# Reading an Antibody Interface: Substitutions Against a Bacterial Helix-Turn-Helix Protein

The target is a bacterial helix-turn-helix protein, a fold widely used to bind DNA. The binder is an antibody Fv, made of a heavy-chain (VH) and a light-chain (VL) variable domain.

Target sequence: MTYSPWTYWPIYANHNSTMRNDLCTIARFVLKKQRALLKISQEDLADRCQLDRTYISGFERGVRNISLNSLDKIIHGLGLTYEDFFNLCLQDFEENK

Starting design: VH: EVQLLESGGDLIQPGGSLRLSCAASGVTFSDAWMSWVRQAPGKGLEWVSIIYSSGSTYYADSVKGRFTISRDNSKNTLYLQMHSLRAEDTAVYYCARTVGYYYEEVWGKGTTVTVSS VL: DIVMTQSPSFLSASVGDRVTITCRASQGINRVLAWYQQKPGKAPKLLIQAATTLQSGVPSRFSGSGSGTEFTLTISSLQPEDFATYYCQQELLKPYTFGQGTKVEIK

Structure prediction before any mutation:
């Protein structure tokens, strides 16, 4: 029995919400952390994005994915450039792989 | 071309009421963020209120409970209903279309409110 | 409330000078900052949004920089028409507060 160094499996903890296996999960952690650092509520962010607060809440809890259009609104609503966002995503991926 | 024109500014006694209007042309009101910003004589800019395209409204603490922002999309007009006016409400009142990252911002020319005995 | 503090409050400079105006936020706001120019008797004019994005029709001698808590408006070569008062505004957290303003005079 052999394990690949690139897979973490069944001795792995069940923490799907923390696994960086897809872009949506990476974006979720990056954007949630940014909102927390800015000390703004989900309602404040929803207002800036012109999205429902429940949309933001559902995205942050991992119970919904978002469209690219909504992602674009959230990136700008948080005052990030695309470069800021991509760099934060790279950093998050590197720190949690 | 987007244009904003304020009206309704007047001289009024403390405790009085006044309604400001802001007529917009060249813009679809329903997708705009609209705000009021005021400037006391010789002073800086002060944010007063905003109404988002969703209809959500927010106010500065200095005017909360006394001022009400609203809009009538059928008339393409923004309103600021002011009650219990005080001397410190004396200012030029600007309406503005507050823009997101991709939109130009437009301001009206202002309307003057003077609260004096 | 997020307090926006501008420095200096008053500035006198010669035509051709490089002018720097600083704005400090009382908490991190990423790039959610706008710069305005206001000439006497006129409405404010948006110069820069999102800390660095120059608005259409604004001369290229104007530039913005910064992120987080420290922001700078720079006029690379001051012109006579740049006599005005300049304001920063954060648009992250209601109430969307302005700085106290910086009055720029040309010597």
């Amino acid at each position: 029995m052999t394990y690949s160094p690139w897979t973490y499996w069944p001795i792995y903890a069940n923490h799907n919400s923390t696994m960086r296996n897809d872009l949506c999960t990476i974006a979720r952690f990056v954007l949630k952390k940014q909102r927390a650092l800015l000390k703004i509520s989900q309602e404040d962010l929803a207002d800036r994005c012109q999205l429902d607060r429940t949309y933001i809440s559902g995205f942050e809890r991992g119970v919904r994915n978002i469209s690219l259009n909504s992602l674009d609104k959230i990136i700008h609503g948080l005052g990030l450039t695309y470069e800021d966002f991509f760099n934060l995503c790279l950093q998050d991926f590197e720190e949690n792989k | 071309e987007v244009q904003l024109l304020e009206s309704g500014g007047d001289l009024i006694q403390p405790g009085g009421s006044l309604r400001l209007s802001c007529a917009a042309s060249g813009v679809t009101f329903s997708d705009a963020w609209m705000s009021w910003v005021r400037q006391a004589p010789g002073k800086g800019l002060e944010w007063v209120s905003i109404i988002y395209s969703s209809g959500s409204t927010y106010y500065a603490d200095s005017v909360k409970g006394r001022f009400t922002i609203s809009r009538d999309n059928s008339k393409n007009t923004l309103y600021l209903q002011m009650h219990s006016l005080r001397a410190e409400d004396t200012a030029v009142y600007y309406c503005a279309r507050t823009v997101g990252y991709y939109y130009e911002e437009v301001w009206g020319k202002g309307t003057t409110v003077t609260v004096s005995s | 409330d997020i307090v926006m503090t501008q420095s200096p409050s008053f500035l006198s400079a010669s035509v051709g000078d490089r002018v720097t105006i600083t704005c400090r936020a009382s908490q991190g706001i990423n790039r959610v900052l706008a710069w305005y120019q206001q000439k006497p008797g006129k409405a404010p004019k948006l110069l820069i949004q999102a800390a660095t994005t120059l608005q259409s029709g604004v001369p290229s001698r104007f530039s913005g920089s910064g992120s987080g808590t420290e922001f700078t408006l720079t006029i690379s070569s001051l012109q006579p028409e740049d006599f005005a008062t300049y304001y920063c505004q954060q648009e992250l957290l209601k109430p969307y507060t302005f700085g106290q303003g910086t009055k720029v005079e040309i010597k």

Residues are numbered sequentially along each chain, not by an antibody scheme. Every structure and every outcome below is computed, not measured at the bench.

The site combines charged, polar and greasy features. Target Asp44, Asp47 and Arg48 lie on a helix, with Gln50 in the loop after it. Target Leu38 and Ile40 offer a hydrophobic patch, and Gly79 and Thr81 sit in another loop. In the starting design, VH covers mainly Asp47, Arg48 and Gln50. VL reaches Leu38, Ile40 and the Gly79 loop, where Asn30 and Arg31 of CDR-L1 do much of the work.

Each variant changes the current lead, the best design so far.

## Glycine in place of Ala32 and phenylalanine in place of Trp33 (VH)

This pair in CDR-H1 is predicted to be helpful, and the variant becomes the current lead. Ala32 makes no steady contact with the target, and neither does Gly32. Phe33 still stacks against target Arg48 and Gln50, as Trp33 did. Nearby, VH Ser54 gains a hydrogen bond to target Asp47, while VL Asn30 loses one to Gln34 and VL Lys94 loses its salt bridge with Asp47. Perhaps a smaller aromatic ring suits this spot, though the two substitutions are not separated.

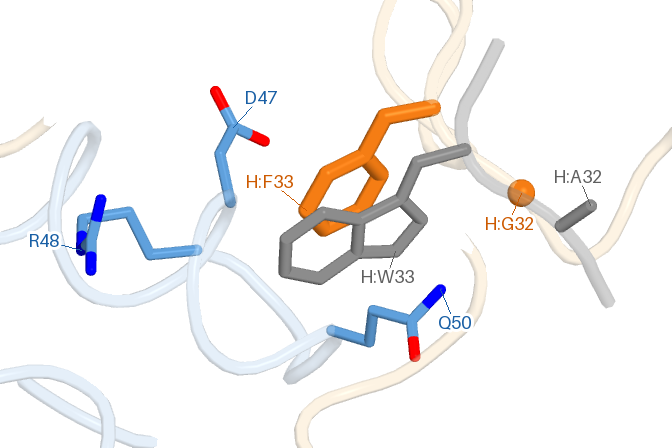
VH Phe33 and Gly32 (orange) over the old Trp33 and Ala32 (gray), with target Asp47, Arg48 and Gln50 in blue. Throughout, dashed lines are the polar contacts of just the one model drawn; the text counts only contacts that most of the models share.

## Phenylalanine in place of Asn30 (VL)

The predicted effect of this CDR-L1 substitution is negative, so the current lead stays. Asn30 lies against target Leu38 and Gly79, and its side chain hydrogen-bonds to the backbone of Leu78. Phe30 instead rests on target Tyr3, Tyr8 and Gln34, and the whole binder shifts. VL Arg31 and Glu91 lose their backbone hydrogen bonds to Gly79 and Arg48. A likely reason is that phenylalanine's side chain cannot form the hydrogen bond asparagine makes.

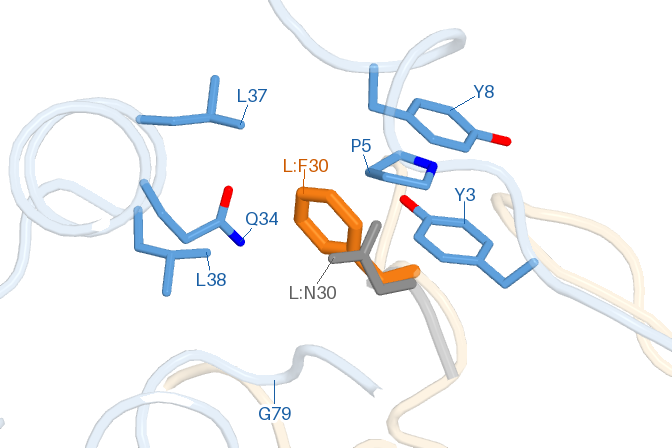
VL Phe30 in its new pose with the old binder laid over it, and target Tyr3, Pro5, Tyr8, Gln34, Leu37, Leu38 and Gly79.

## Leucine in place of Arg31 (VL)

The variant is a poorer predicted binder, and the lead is unchanged. In CDR-L1, the backbone hydrogen bond between residue 31 and target Gly79 survives. The side chain, however, moves from Thr81 to Gly79. The starting design also shows a salt bridge between Arg31 and target Asp84; it is not a steady feature of the current lead, but leucine rules it out. Loss of the positive charge near Asp84 may therefore contribute.

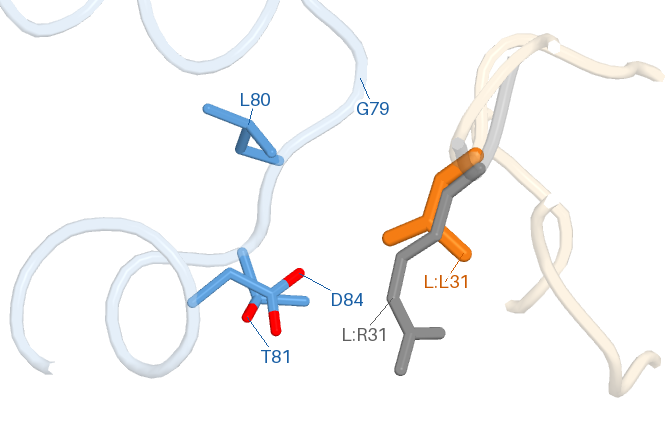
VL Leu31 in place of Arg31, with target Gly79, Leu80, Thr81 and Asp84.

## Leucine in place of Asn30 (VL)

This substitution is predicted to be strongly harmful and is not carried forward. Leu30 touches only target Gly79, giving up Leu38 and the hydrogen bond to the backbone of Leu78. As with phenylalanine, the backbone hydrogen bonds from VL Arg31 to Gly79 and from VL Glu91 to Arg48 disappear, and VL Lys94 ends up near the like-charged Arg48. Both hydrophobic replacements lack asparagine's hydrogen-bonding group, which plausibly matters here.

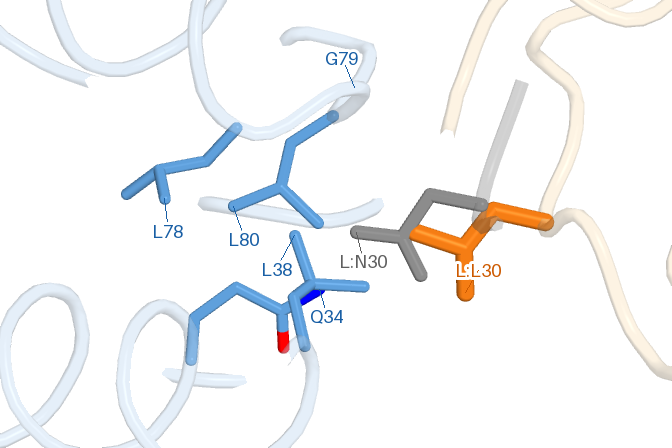
VL Leu30 in place of Asn30, with target Gln34, Leu38, Leu78, Gly79 and Leu80.

## Aspartate in place of Glu91 (VL)

The predicted effect is positive, and this variant becomes the current lead. In CDR-L3, the backbone of residue 91 hydrogen-bonds to target Arg48 both before and after. Asp91 adds a salt bridge from its side chain to the same arginine. Both acids carry a negative charge, so the shorter side chain probably just fits this arginine better.

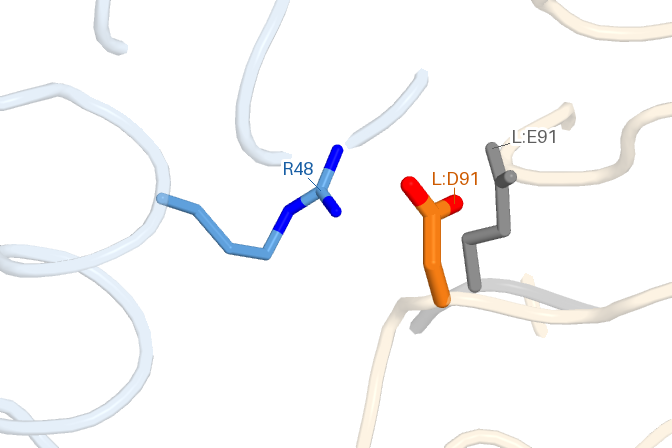
VL Asp91 in place of Glu91, with target Arg48.

## Alanine in place of Ser56 and lysine in place of Tyr103 (VH)

Together these are predicted to be harmless: affinity is expected to stay about the same, and the lead is kept. Ser56, in CDR-H2, has only a marginal contact with target Glu43 and Asp47, and Ala56 keeps a marginal one with Asp47. Residue 103, in CDR-H3, has no steady contact in either form. With so little at stake at either position, a neutral result is unsurprising.

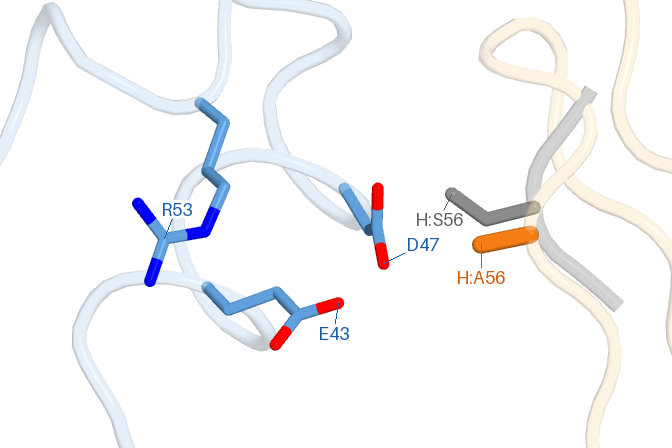
VH Ala56 in place of Ser56, with target Glu43, Asp47 and Arg53.

## Leucine in place of Gln27, aspartate in place of Asn30 and glycine in place of Val32 (VL)

This CDR-L1 triple is expected to reduce affinity severely, and the lead stays. In the lead, Gln27 hydrogen-bonds through its side chain to the backbone of target Leu38, Asn30 holds Leu38, Gly79 and the backbone of Leu78, and Val32 rests on Arg48. The model cannot place the variant reliably, so its new contacts cannot be read. Three useful contacts are put at risk at once, and the blame cannot be divided among them.

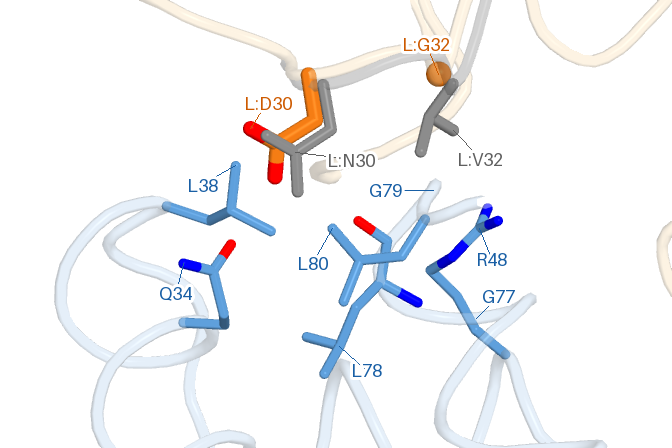
VL Asp30 and Gly32 laid onto the earlier design's pose, with target Gln34, Leu38, Arg48, Gly77, Leu78, Gly79 and Leu80.

## Histidine in place of Tyr58 and serine in place of Gly100 (VH)

This variant is a better predicted binder and takes over as the current lead. In CDR-H2, Tyr58 hydrogen-bonds to target Glu43 and Asp47, whereas His58 only grazes Asp44 and Asp47. In CDR-H3, Gly100 has a slight contact with Gln50 that Ser100 lacks. VL Asn30 regains its hydrogen bond to Gln34. On balance, the contacts do not explain the gain, and the pair leaves the credit open.

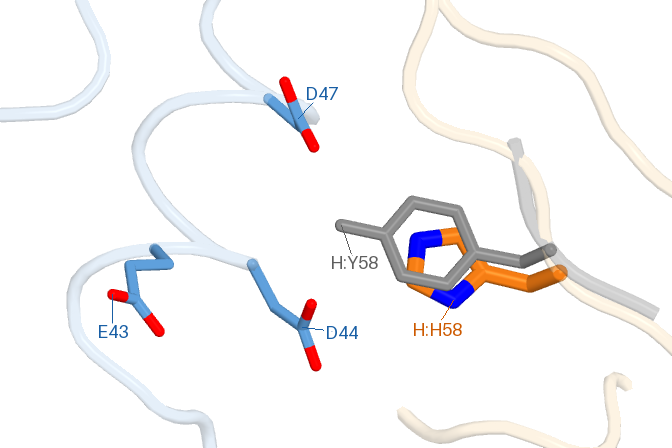
VH His58 in place of Tyr58, with target Glu43, Asp44 and Asp47.

## Asparagine in place of Asp91 (VL)

This substitution is predicted to be harmful, and Asp91 is retained. Asn91 keeps the backbone hydrogen bond to target Arg48 but loses the salt bridge. Asparagine is close to aspartate in size yet uncharged, so the missing negative charge is the likeliest cause.

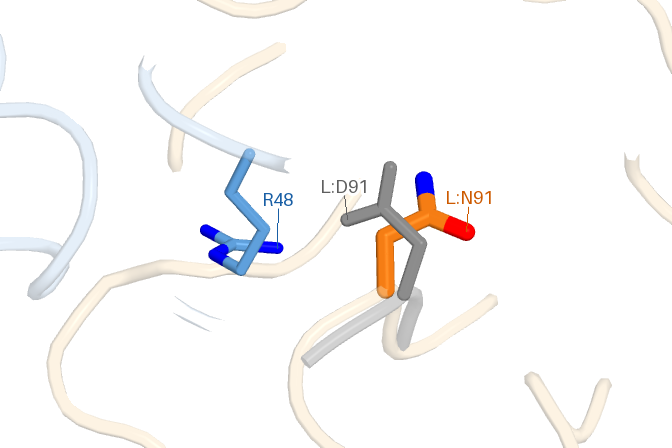
VL Asn91 in place of Asp91, with target Arg48.

## Phenylalanine in place of Tyr101 and Tyr103 (VH) and tyrosine in place of Asp91 (VL)

The combination is expected to reduce affinity greatly, and the lead holds. In CDR-H3, Tyr101 hydrogen-bonds to target Asp72 and lies along Asp72 and Lys73; Phe101 turns to Arg48 instead. Residue 103 has no steady contact either way. Tyr91 keeps the backbone hydrogen bond to Arg48 but not the salt bridge. Losing polar and charged partners probably hurts, but the share of each substitution is unknown.

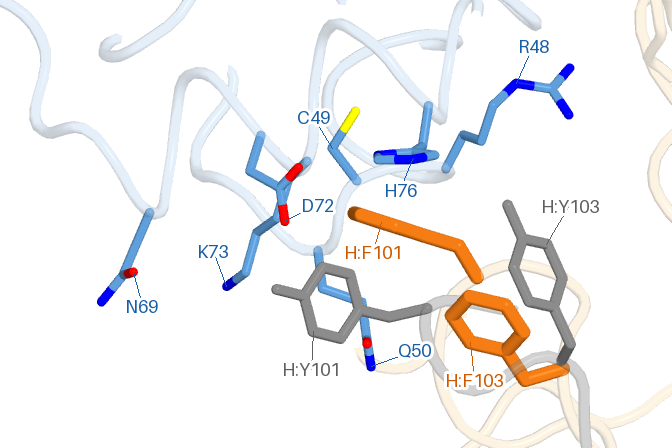
VH Phe101 and Phe103 in place of tyrosines, with target Arg48, Cys49, Gln50, Asn69, Asp72, Lys73 and His76.

## Threonine in place of Ser54 and glycine in place of Tyr101 (VH), and serine in place of Leu92 (VL)

The predicted effect is strongly negative, and nothing is carried forward. Thr54, in CDR-H2, loses the hydrogen bond to target Asp47. Gly101 reaches nothing, and Ser92, in CDR-L3, only skims Leu38, where Leu92 packs firmly. New contacts to Asp47 from VH His58 and VL Lys94 do not compensate. Glycine has no side chain to replace tyrosine's, which may be part of the cost, but the three changes are confounded.

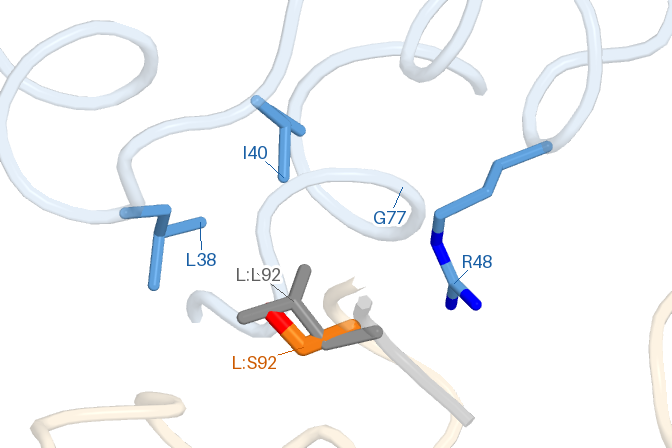
VL Ser92 in place of Leu92, with target Leu38, Ile40, Arg48 and Gly77.

## Lysine in place of Glu104 (VH), with asparagine in place of Lys94 and glutamine in place of Tyr96 (VL)

This variant is expected to enhance affinity and becomes the current lead. The only direct contact among the three positions is the salt bridge from VL Lys94, in CDR-L3, to target Asp44, and Asn94 gives it up. VH residue 104 and VL residue 96 make no steady contact before or after. The contacts leave the improvement unexplained, though that salt bridge evidently is not essential to the prediction.

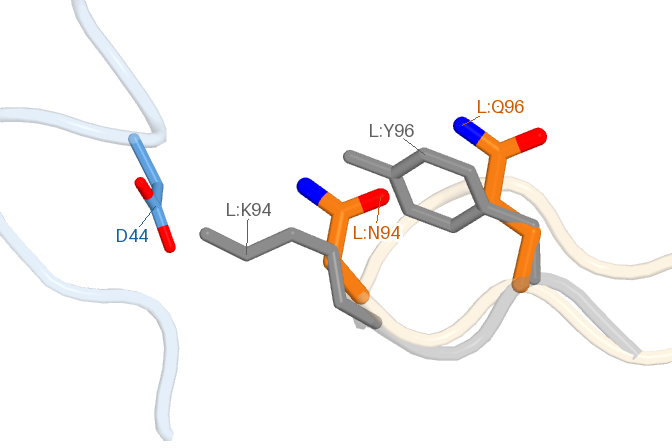
VL Asn94 and Gln96 in place of Lys94 and Tyr96, with target Asp44.

## Tryptophan in place of Tyr52 and aspartate in place of Ser53 (VH)

This CDR-H2 pair is predicted to be very harmful, so the lead remains. Trp52 covers target Asp47, as Tyr52 does, and spreads onto Arg48. Phe33 loses its own packing on Arg48, and Asp53 drops Ser53's faint contact with Gln50. The bulkier tryptophan may be crowding out Phe33, but Asp53 could share the blame.

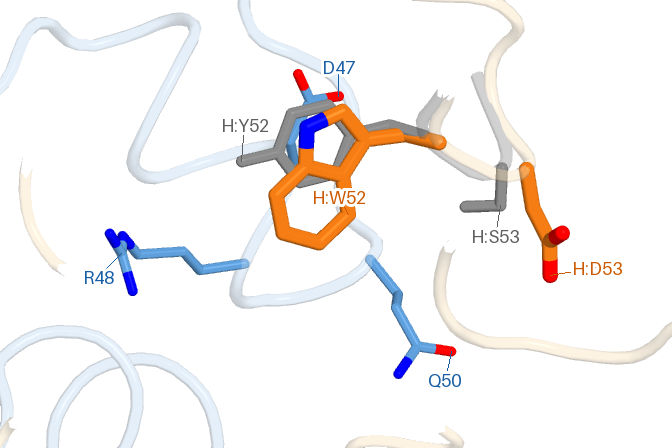
VH Trp52 and Asp53 in place of Tyr52 and Ser53, with target Asp47, Arg48 and Gln50.

## Glycine in place of Ser53 and asparagine in place of Ser100 (VH)

Here the predicted effect is neutral, and the lead is kept. Gly53 loses the faint contact with target Gln50, while Asn100, in CDR-H3, touches Gln50 as lightly as Ser100 does. Neither side chain seems to carry much of the interface.

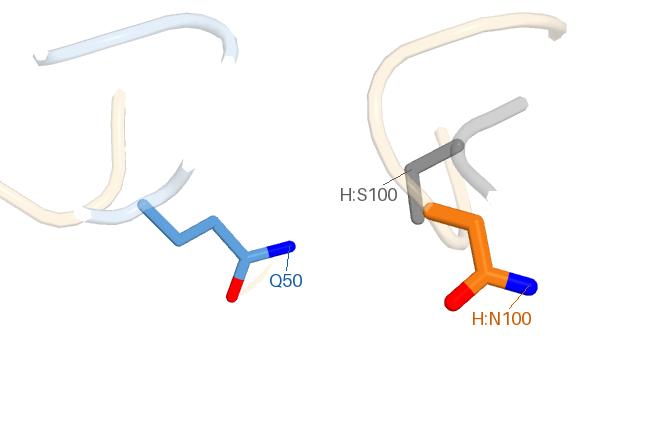
VH Asn100 in place of Ser100, with target Gln50.

## Glutamine in place of Tyr103 (VH) and isoleucine in place of Gly28 (VL)

Again the pair is predicted to be harmless, with no real change in affinity, and the lead stands. Gln103 makes no steady contact, like Tyr103. In CDR-L1, Ile28 settles on target Leu37, where Gly28 only brushes Leu38. The added greasy contact brings no predicted benefit, and the contacts do not say why.

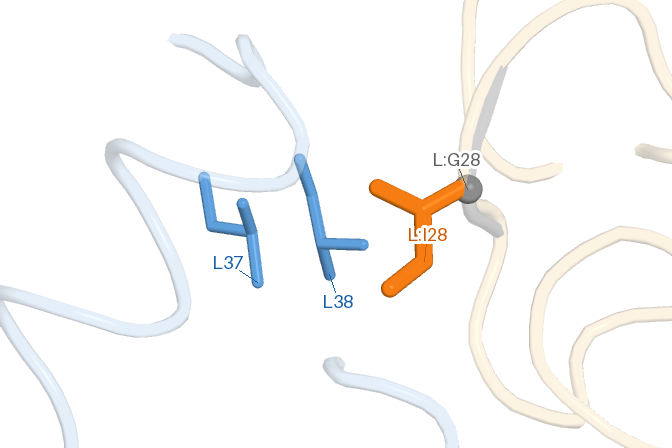
VL Ile28 in place of Gly28, with target Leu37 and Leu38.

## Leucine in place of Phe33 and arginine in place of Ser54 (VH), and valine in place of Ile29 (VL)

This variant is a far poorer predicted binder and is set aside. Leu33 loses contact with target Arg48 and Gln50. Arg54 swaps the hydrogen bond to Asp47 for a salt bridge with Asp52 and packing on Gln50 and Leu51. Val29, in CDR-L1, keeps Ile29's slight touch on Leu38. Leucine lacks phenylalanine's flat aromatic ring, a plausible part of the loss, though Arg54 changes too.

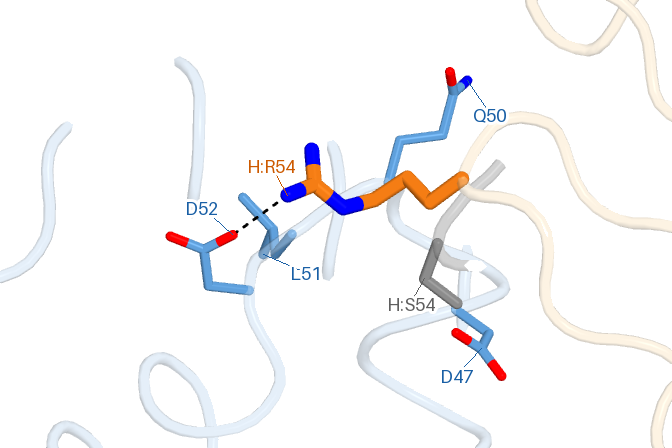
VH Arg54 in place of Ser54, with target Asp47, Gln50, Leu51 and Asp52.

## The final design

The best design overall is the lead that gained VH Lys104 with VL Asn94 and Gln96. It also carries VH Gly32, Phe33, His58 and Ser100, and VL Asp91. It is predicted to bind far better than the starting design.

Final design: VH: EVQLLESGGDLIQPGGSLRLSCAASGVTFSDGFMSWVRQAPGKGLEWVSIIYSSGSTHYADSVKGRFTISRDNSKNTLYLQMHSLRAEDTAVYYCARTVSYYYKEVWGKGTTVTVSS VL: DIVMTQSPSFLSASVGDRVTITCRASQGINRVLAWYQQKPGKAPKLLIQAATTLQSGVPSRFSGSGSGTEFTLTISSLQPEDFATYYCQQDLLNPQTFGQGTKVEIK

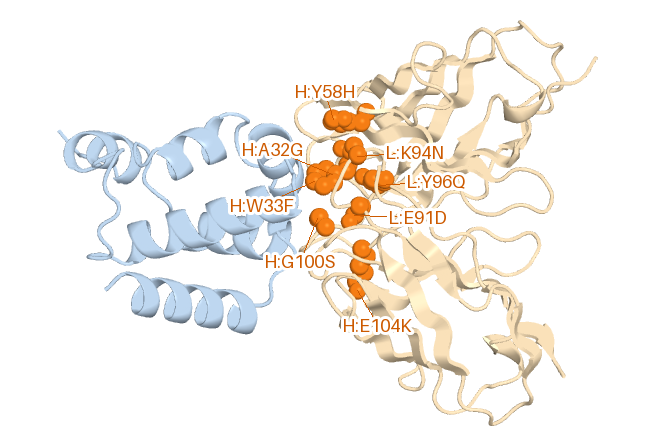
The whole final complex, with the target in pale blue, the binder in pale orange and the side chains that differ from the start as orange spheres.

## What this target wants from a binder

The clearest lessons come from single substitutions in VL. At position 91, the predictions favor aspartate, whose negative charge pairs with target Arg48; glutamate and asparagine both do worse. At position 30 they favor asparagine, which hydrogen-bonds near Leu78 while resting on Leu38 and Gly79; phenylalanine and leucine are poor substitutes. At position 31, arginine is preferred to leucine.

Other lessons are more tentative, because the edits came together. In VH, the predictions favor phenylalanine at 33 against Arg48 and Gln50, tyrosine at 52 against Asp47, a small serine at 54 to hydrogen-bond with Asp47, and tyrosine at 101 near Asp72 and His76. In VL, Gln27 and Leu92, both meeting Leu38, look worth keeping.

VH positions 53, 56, 100 and 103 and VL position 28 tolerate at least some changes, though Asp53 and Phe103 appear only in variants that fare badly. A salt bridge from VL position 94 seems dispensable. What to avoid is greasy side chains at VL 30, loss of the negative charge at VL 91, and, more cautiously, extra bulk at VH 52 and 54. Counting contacts is not enough: two of the predicted gains come with direct contacts lost.